How does a small protein grip a surface made mostly of loops, where oily side chains lie among exposed backbone groups that give up their water when covered? That is the problem posed by this site on a choice-of-anchor J domain-containing protein from Massilia. Every structure and binding effect described here is predicted by computation, and none has been measured.

Target: MKGLSAKTMCAAATLSLAALGSTTARASGLEILNEGFGSVSGLNGWVQVNDSLPPGSGWLQGNPGLFSAQAGAADSYAAASFLGAANGSGTVDNWLITPTLDLYGATVLDFFSRGTGTPGFNDVLEVRFSSGASADPSSFTTLLATLGGNGNYPSSWQHDLVGVDFTGSGRFAFRYVGAADSLNYVGLDTVSVITAIPEPSHWMMLALGMGLLPLLGRAARKS

Starting binder, a 92-residue minibinder: GITVKVSVDLSDGIDVEYEVVYDEDEGIVYVKVEIVEDGEVVAELESEFDTAIPYEFIATKLKHKYTGDIYVVEIAFDAIEEIVTIVVTEKN

A model of the two together, with the target as the first chain:
Amino acid sequence: MKGLSAKTMCAAATLSLAALGSTTARASGLEILNEGFGSVSGLNGWVQVNDSLPPGSGWLQGNPGLFSAQAGAADSYAAASFLGAANGSGTVDNWLITPTLDLYGATVLDFFSRGTGTPGFNDVLEVRFSSGASADPSSFTTLLATLGGNGNYPSSWQHDLVGVDFTGSGRFAFRYVGAADSLNYVGLDTVSVITAIPEPSHWMMLALGMGLLPLLGRAARKS
Amino acid sequence: GITVKVSVDLSDGIDVEYEVVYDEDEGIVYVKVEIVEDGEVVAELESEFDTAIPYEFIATKLKHKYTGDIYVVEIAFDAIEEIVTIVVTEKN
């Protein structure tokens, strides 16, 4: 048997046969982060770490002259570039790390990214996860995705989803990394995290049922 | 008026052309940079700057469409002093 009935308490109540019309309305998840990068310098709760050698800029406000944001105002995206290493020489290693998030099991990180389309560069964006509240780059040992790195970062906004199945505190990180000579410029936009909705405990479900039973029994007897 | 300052470090026969247009109604300064060889545009960049931002800086790499030579193009806009600075450097 599938766990369909547990999901249905969100909705199935059987409206119809397609009734459970994807049950979509239920179990849609809890959105715990939605960031459009209106102000990269003003990101509350986010952490930037520049591990570039020698260190240059961090993640920056997007420039529409290179390309416009995926959504929102033309500059409303986060950008990273080869100048993460000072004077564009050396090794870039720039981290953009989410606030600490409370995860409840199945969790999806949803984002858009793109490059400039100029050939001859090998931009790389890693997406990583760490359990706990540490924003130290060394804690992000779970690699969820590597975007680019094959000499052809897409020149249009690409939609990607990655996931973890974890209950507890955690953070996601976006890492722009590589030899500065190989890198150019990438954009990151419309970051969202959706986690599972916490389920009531058995005691809570039992209490809810007991509260309803008297009501239903009262109605039935009074007929 | 917007003052434009340009600095180049390019091989012989490679020139930079630029255009700066201020849209006062939108509060945006448009900057176009073209790298030109023998009268032909071989790389180009268009960018825009919001005059509400006091200082804005971009940098990107462009590639010569025939030779593959790499150019680093840096553009800064100082909205307070009304200065656009363009620096173009041939990489190696």
């Amino acid at each position: 048997m599938k766990g369909l009935s547990a999901k249905t308490m969100c909705a199935a109540a059987t409206l119809s046969l397609a009734a459970l019309g994807s049950t979509t309305a239920r179990a849609s998840g809890l959105e715990i982060l939605n960031e459009g990068f209106g102000s990269v310098s003003g990101l509350n709760g986010w952490v930037q770490v520049n591990d570039s050698l020698p260190p240059g800029s961090g993640w920056l406000q997007g420039n529409p002259g290179l390309f416009s944001a995926q959504a929102g105002a033309a500059d409303s995206y986060a950008a990273a570039s080869f100048l993460g290493a000072a004077n564009g020489s050396g090794t870039v290693d720039n981290w953009l790390i989410t606030p600490t998030l409370d995860l409840y099991g199945a969790t999806v990180l949803d984002f858009f990214s793109r490059g400039t389309g100029t050939p001859g560069f090998n931009d790389v964006l890693e997406v990583r996860f760490s359990s706990g509240a540490s924003a130290d780059p060394s804690s992000f040992t779970t690699l969820l995705a590597t975007l680019g790195g094959n000499g052809n970062y897409p020149s249009s906004w690409q939609h990607d989803l990655v996931g973890v199945d974890f209950t507890g505190s955690g953070r996601f990180a976006f890492r722009y990394v590589g030899a500065a000579d190989s890198l150019n410029y990438v954009g990151l936009d419309t970051v969202s995290v959706i986690t599972a909705i916490p389920e009531p405990s058995h005691w809570m479900m039992l209490a809810l049922g007991m509260g309803l039973l008297p009501l239903l029994g009262r109605a039935a007897r009074k007929s | 008026g917007i003052t434009v300052k340009v600095s180049v470090d390019l091989s012989d026969g490679i020139d930079v052309e630029y255009e700066v247009v201020y849209d006062e109604d939108e509060g945006i300064v448009y900057v176009k940079v073209e790298i030109v060889e023998d009268g032909e545009v071989v790389a180009e960049l268009e960018s825009e700057f919001d005059t509400a931002i006091p200082y804005e800086f971009i940098a990107t790499k462009l590639k010569h469409k025939y030779t593959g030579d790499i150019y680093v193009v840096e553009i800064a806009f100082d909205a307070i002093e009304e200065i656009v600075t363009i620096v173009v450097t041939e990489k190696n």

The binder meets the site mainly through its fifth strand. Each round makes substitutions in the parent, the best design so far, and is compared with it.

Q: Binder Glu56, on the fifth strand, grazes target Asn63. What does Glu56 to Asn do?

A: It is predicted to strengthen binding, and the variant becomes the parent. Asn56 hydrogen-bonds to target Asn63, and neighboring contacts shift: binder Lys63 reaches target Phe121, while binder Phe57 leaves target Leu83. A neutral side chain may suit this spot better than a charged one.

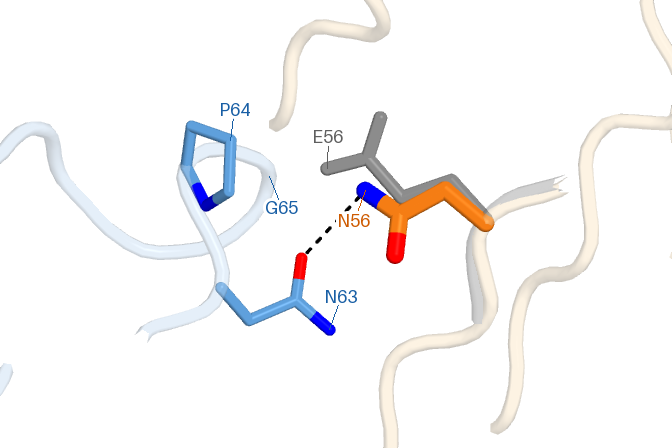
Glu56 to Asn near target Asn63, Pro64 and Gly65, with the old binder laid onto the new pose (old side chain gray, new orange, target blue). In every panel, a dashed line is a polar contact in that particular model; some don't hold up in repeat predictions, and the text doesn't count them.

Q: Binder Thr60, on the same strand, rests against target Leu66 and hydrogen-bonds to target Asn184. What about Thr60 to Phe?

A: Predicted binding is weaker, so the parent stays. The complex cannot be modelled reliably, perhaps because a rigid ring is too bulky here.

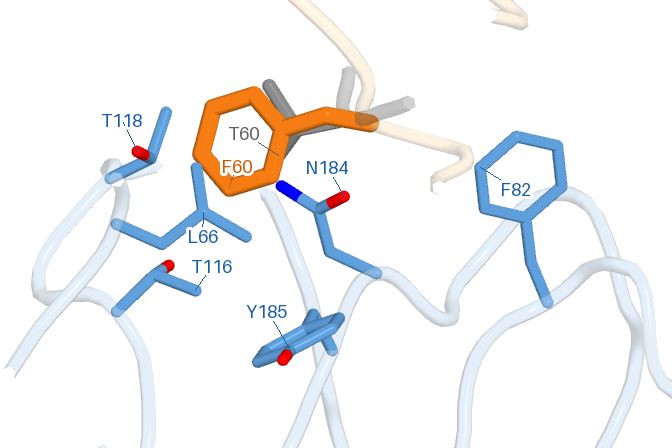
Thr60 to Phe among target Leu66, Phe82, Asn184 and Tyr185.

Q: Binder Lys63 lies along target Gly120 and Phe121, hydrogen-bonding to the Gly120 backbone. What follows from Lys63 to Leu?

A: The substitution is predicted to destabilize the complex and is dropped. No dependable pose emerges. Leucine is oily enough for Phe121 but cannot donate that hydrogen bond, a likely cost.

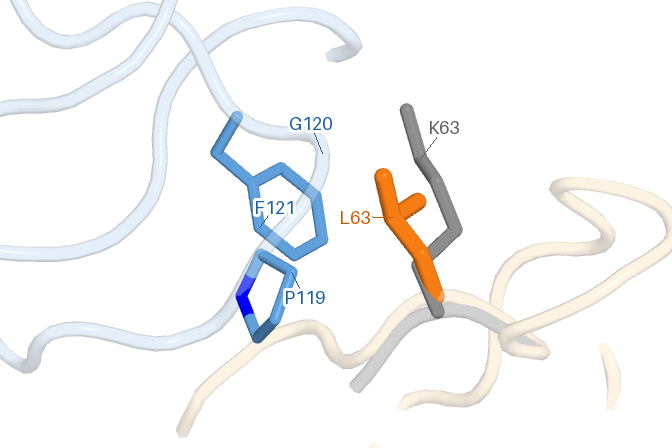
Lys63 to Leu, laid onto the parent's pose, by target Pro119, Gly120 and Phe121.

Q: Binder Thr60 still contacts target Leu66 and Asn184. How does Thr60 to Ile fare?

A: Predicted binding is stronger, making this the new parent. Ile60 gives up the hydrogen bond but nestles against target Leu66, Asn184 and Tyr185. Binder Glu48 gains a backbone hydrogen bond to target Gly65, and binder Leu62 meets target Thr118. Isoleucine keeps threonine's strand-friendly branching and adds nonpolar surface, apparently without a ring's awkward bulk.

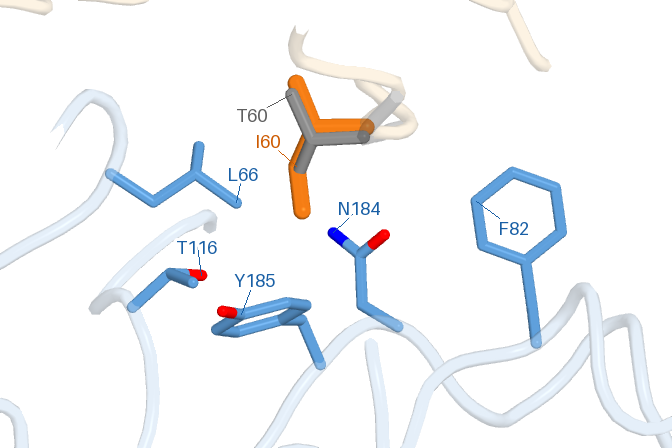
Thr60 to Ile among target Leu66, Asn184 and Tyr185.

Q: Binder Ser47 skims target Gly65, while binder Asn56 and the Phe57 backbone hydrogen-bond to target Asn63. Binder Lys91, in a loop, bonds to the target's Gly88 backbone and forms a salt bridge with its Asp181. What if Ser47 to Asn, Asn56 to Thr, Phe57 to Trp and Lys91 to Arg come together?

A: The set is predicted to weaken binding and is discarded. Asn47 bonds to the target's Gly65 backbone and Trp57 reaches target Leu83, but Thr56 and Arg91 lose their predecessors' bonds. Binder Lys61 trades its bond to target Leu83's distant counterpart, Leu183, for links to target Gly88 and Asp181. No single substitution can be blamed.

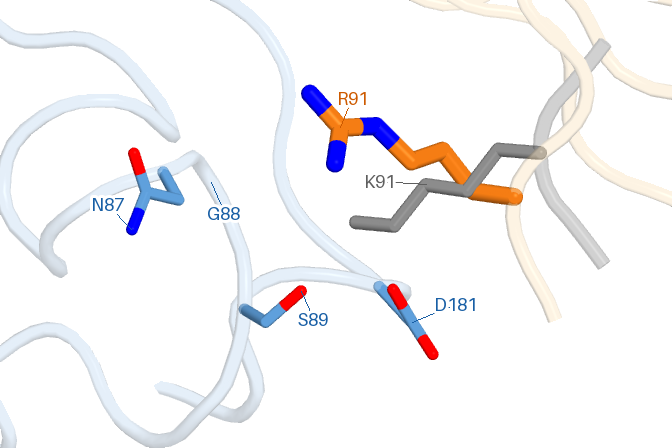
Lys91 to Arg near target Asn87, Gly88, Ser89 and Asp181.

Q: Binder Glu48, on the fourth strand, shares a backbone hydrogen bond with target Gly65. What does Glu48 to Tyr bring?

A: Predicted binding is weaker, and Glu48 stays. Tyr48 only brushes target Pro64 and Gly65, and the bond disappears. The ring may shift the strand while offering little in return.

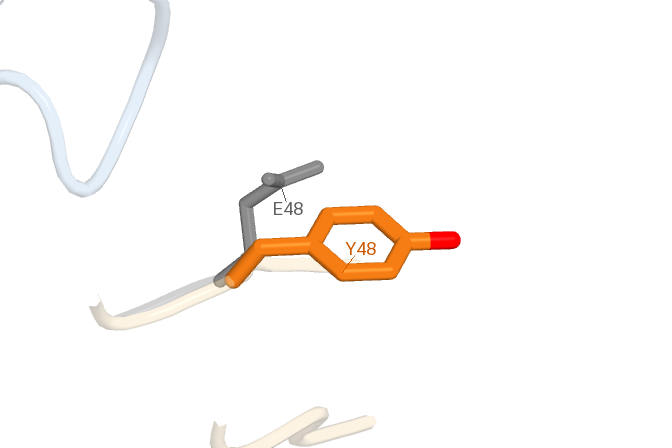
Glu48 to Tyr, with no target residue close enough to draw.

Q: Binder Ile58, on the fifth strand, sits against target Gly65 and Leu66. What is the effect of Ile58 to Met?

A: It is predicted to destabilize the complex, so the parent stands. Met58 keeps only the Leu66 contact, and binder Leu62 leaves target Thr118. A flexible, unbranched chain probably braces the strand less well.

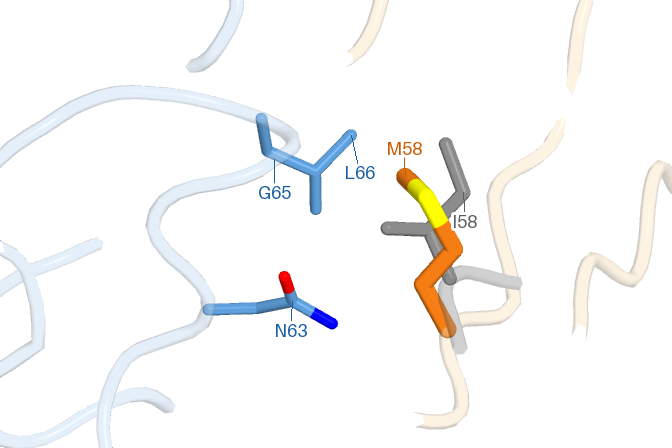
Ile58 to Met near target Asn63, Gly65 and Leu66.

Q: Binder Lys63 bonds to the target's Gly120 backbone and flanks its Phe121. What happens with Lys63 to Phe?

A: Predicted binding is much weaker, and lysine remains. No trustworthy pose is found. Like leucine, phenylalanine has no side-chain donor for the backbone oxygen, which may explain both results.

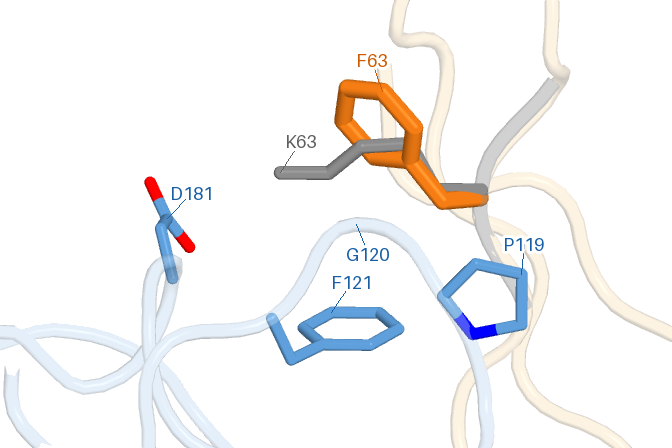
Lys63 to Phe by target Pro119, Gly120, Phe121 and Asp181.

Q: Binder Lys61 lies against target Phe82 and Phe121 and bonds to the backbone of target Ala180 and Leu183. Binder Asn56, Ile60 and Lys63 contact target Asn63, Leu66 and Gly120, respectively. What about Asn56 to His, Ile60 to His, Lys61 to Leu and Lys63 to Ile?

A: Together they are predicted to weaken binding sharply and are rejected. The binder has no convincing placement. Losing both lysine donors is a plausible cause, though the histidines may contribute.

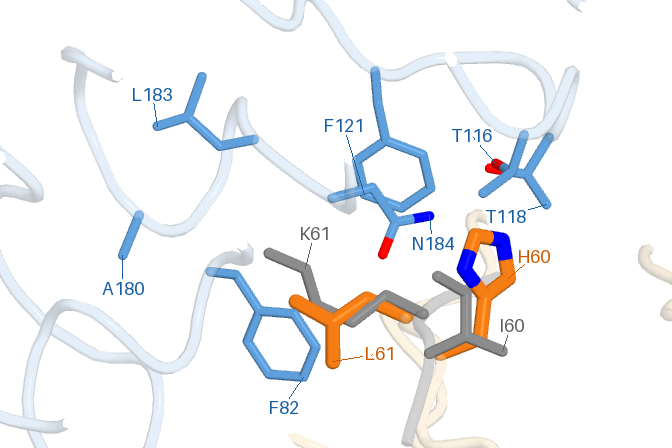
Lys61 to Leu and Ile60 to His, laid onto the parent's pose, near target Phe82, Phe121, Leu183 and Asn184.

Q: Binder Asn56 bonds to target Asn63, binder Ile58 and Ile60 flank target Leu66, and binder Lys61 bonds to target Ala180 and Leu183. How do Asn56 to Thr, Ile58 to Arg, Ile60 to Phe and Lys61 to Arg fare?

A: They are predicted to destabilize the complex greatly, and none is kept. The pose is uncertain. Three larger side chains may crowd the strand, and Phe60 has already fared poorly alone.

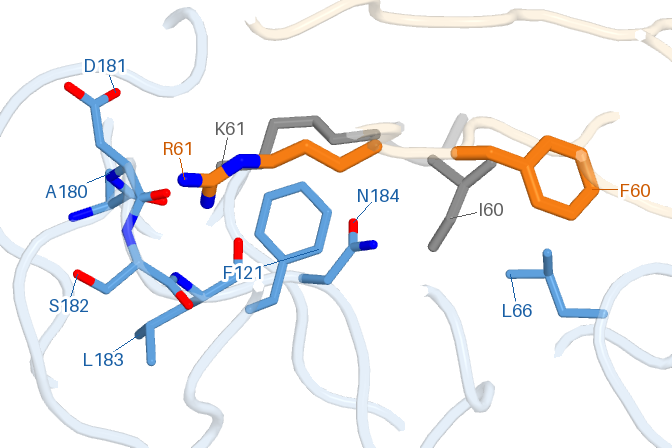
Lys61 to Arg and Ile60 to Phe, laid onto the parent's pose, near target Leu66, Phe121, Ala180 and Asn184.

Q: Binder Ile28, on the third strand, has no lasting target contact. What does Ile28 to Val do?

A: Predicted binding is about the same, and the parent is retained. Val28 also stays clear of the target. The backbone bond between binder Glu48 and target Gly65 lapses, so it seems dispensable.

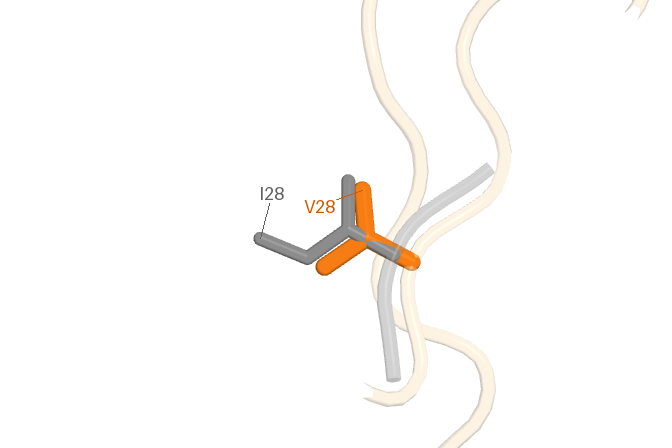
Ile28 to Val, with no target residue close enough to draw.

Q: Binder Asn56 hydrogen-bonds to target Asn63. What comes of Asn56 to Ile?

A: Predicted binding hardly changes, so Asn56 stays. Ile56 lightly touches target Asn63, Pro64 and Gly65, and binder Glu48 again loses its bond. The first round's gain may therefore owe more to removing glutamate than to adding a hydrogen bond.

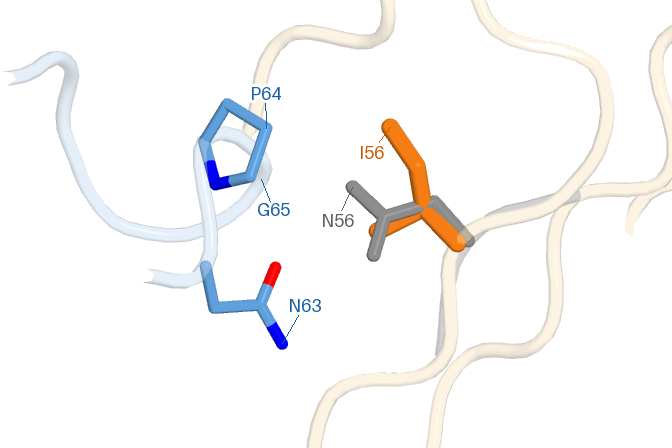
Asn56 to Ile near target Asn63, Pro64 and Gly65.

Q: Binder Ser47, on the fourth strand, makes glancing contact with target Gly65. What about Ser47 to Ala?

A: This is predicted to strengthen binding greatly, giving a new parent. Ala47 touches Gly65 just as lightly, so the contacts do not explain the gain. Possibly it helps to shed a hydroxyl that has no partner on the target.

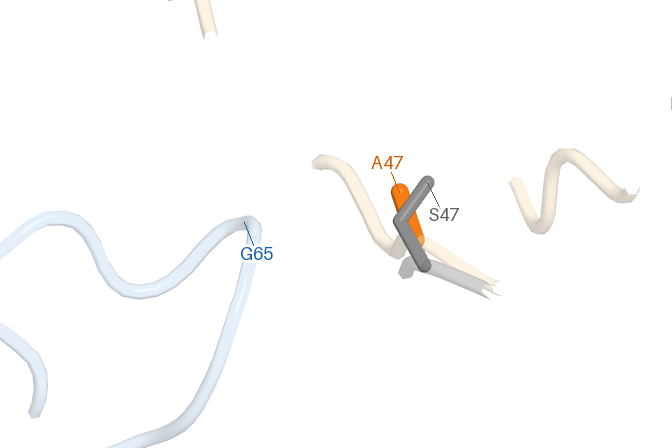
Ser47 to Ala beside target Gly65.

Q: Neighboring binder Glu46 also grazes target Gly65. How does Glu46 to Thr fare?

A: Predicted binding is essentially unchanged, as is the parent. Thr46 makes no steady target contact, suggesting that the original touch matters little.

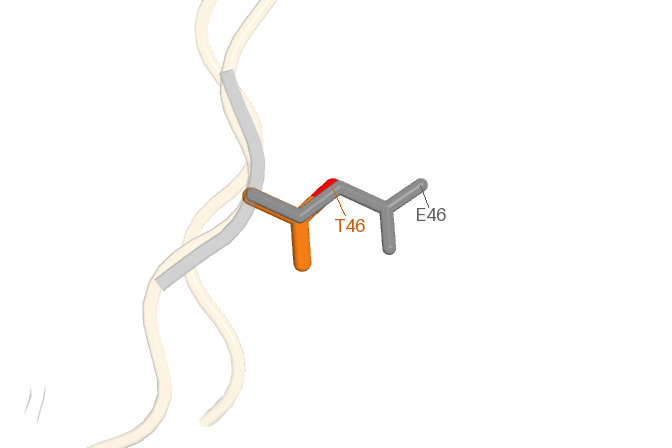
Glu46 to Thr, with no target residue close enough to draw.

Q: The binder's Phe57 backbone bonds to target Asn63, its Lys61 and Lys63 bond to target backbone around Phe121 and Ala180, and its Lys91 now has no steady partner. What follows from Phe57 to Tyr, Lys61 to Glu, Lys63 to Arg and Lys91 to Arg?

A: Predicted binding is far weaker, and the set is dropped. Tyr57 keeps the backbone bond, and both arginines engage target Asp181. Glu61, however, loses the bonds to target Ala180 and Leu183 and brings negative charge near Asp181. That reversal is the likeliest cause, though it is not tested alone.

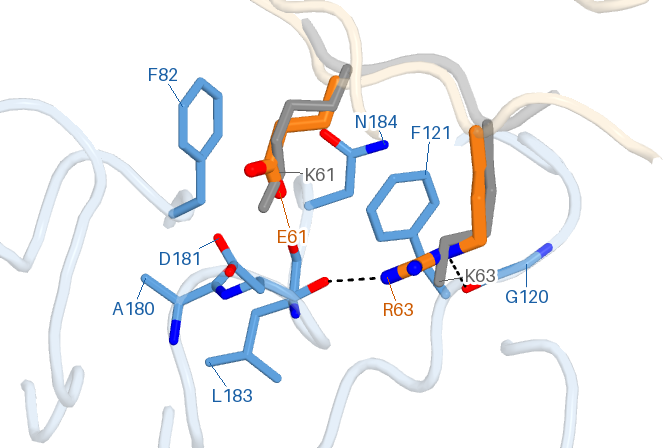
Lys61 to Glu and Lys63 to Arg near target Phe82, Gly120, Phe121 and Asp181.

Q: Binder Tyr66, in a loop, has no persistent target contact. What does Tyr66 to Asn do?

A: It leaves predicted binding much as it was and is not adopted. Asn66 finds no target partner either.

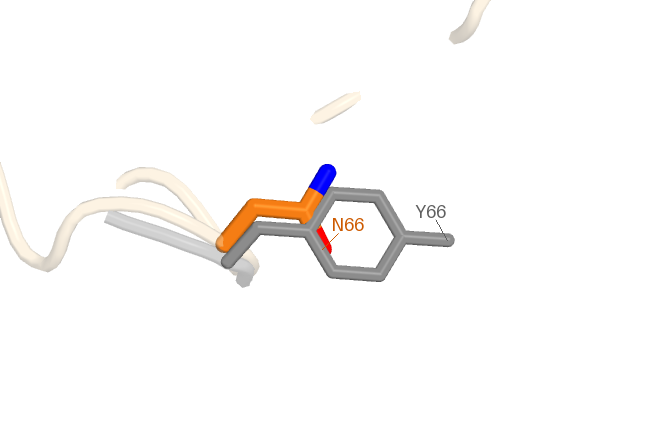
Tyr66 to Asn, with no target residue close enough to draw.

Q: Binder Tyr22, on the second strand, makes no steady contact with the target. What about Tyr22 to Glu?

A: Predicted binding holds level, and the parent stays. The new charge presumably sits too far from the interface to matter.

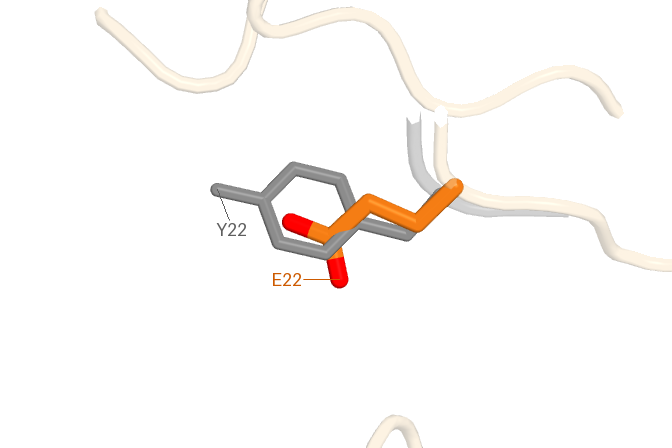
Tyr22 to Glu, with no target residue close enough to draw.

Q: Binder Glu46 skims target Gly65, the Phe57 backbone bonds to target Asn63, and Ala59 just reaches target Phe82 and Leu83. Binder Glu82, on the seventh strand, has no steady partner. What do Glu46 to Thr, Phe57 to Lys, Ala59 to Val and Glu82 to Gly do?

A: The combination is predicted to stabilize the complex and is carried forward. Val59 settles against target Phe82 and Leu83, while the other three positions keep their contact patterns. Fuller nonpolar packing is a reasonable explanation, but valine's share is not isolated.

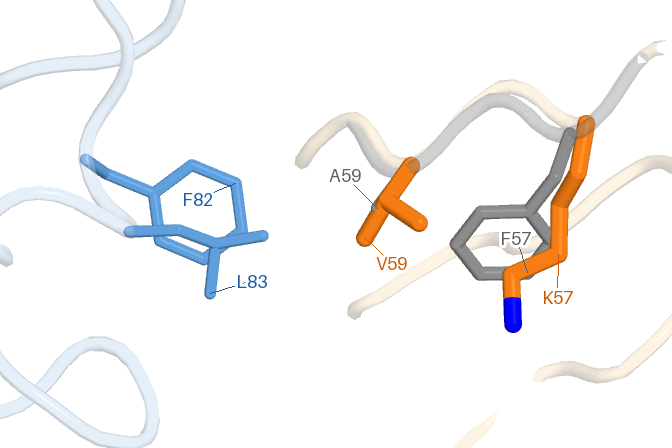
Ala59 to Val and Phe57 to Lys near target Phe82 and Leu83.

This variant is the best overall, with a confidently modelled interface and predicted binding far stronger than at the start. It carries Glu46 to Thr, Ser47 to Ala, Glu56 to Asn, Phe57 to Lys, Ala59 to Val, Thr60 to Ile and Glu82 to Gly.

Final binder: GITVKVSVDLSDGIDVEYEVVYDEDEGIVYVKVEIVEDGEVVAELTAEFDTAIPYNKIVIKLKHKYTGDIYVVEIAFDAIEGIVTIVVTEKN

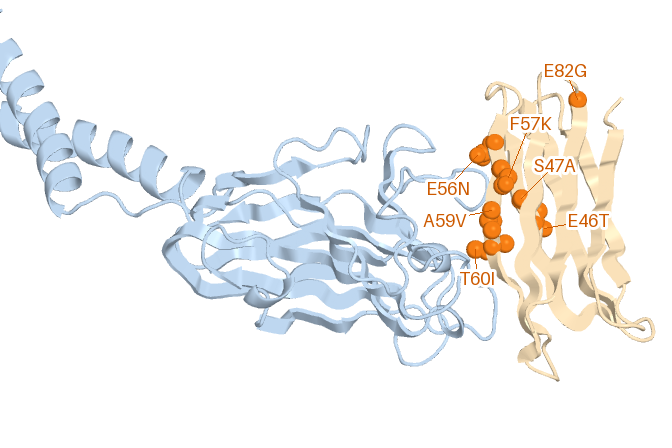
The final complex, with the target pale blue, the binder pale orange and side chains that differ from the start as orange spheres.

The predictions favor an interface carried by binder positions 56 to 63. Branched nonpolar side chains suit its middle: Ile58 and Ile60 against target Leu66, and probably Val59 against target Phe82 and Leu83. Lysines suit binder positions 61 and 63, where their carbon chains lie against target Phe121 and their amino groups bond to exposed backbone. At the edge, the predictions favor alanine at binder position 47 and neutral asparagine or isoleucine at 56. They argue against a ring at binder position 48 or 60, methionine at 58, purely nonpolar side chains at 63 and, less certainly, negative charge at 61 beside target Asp181.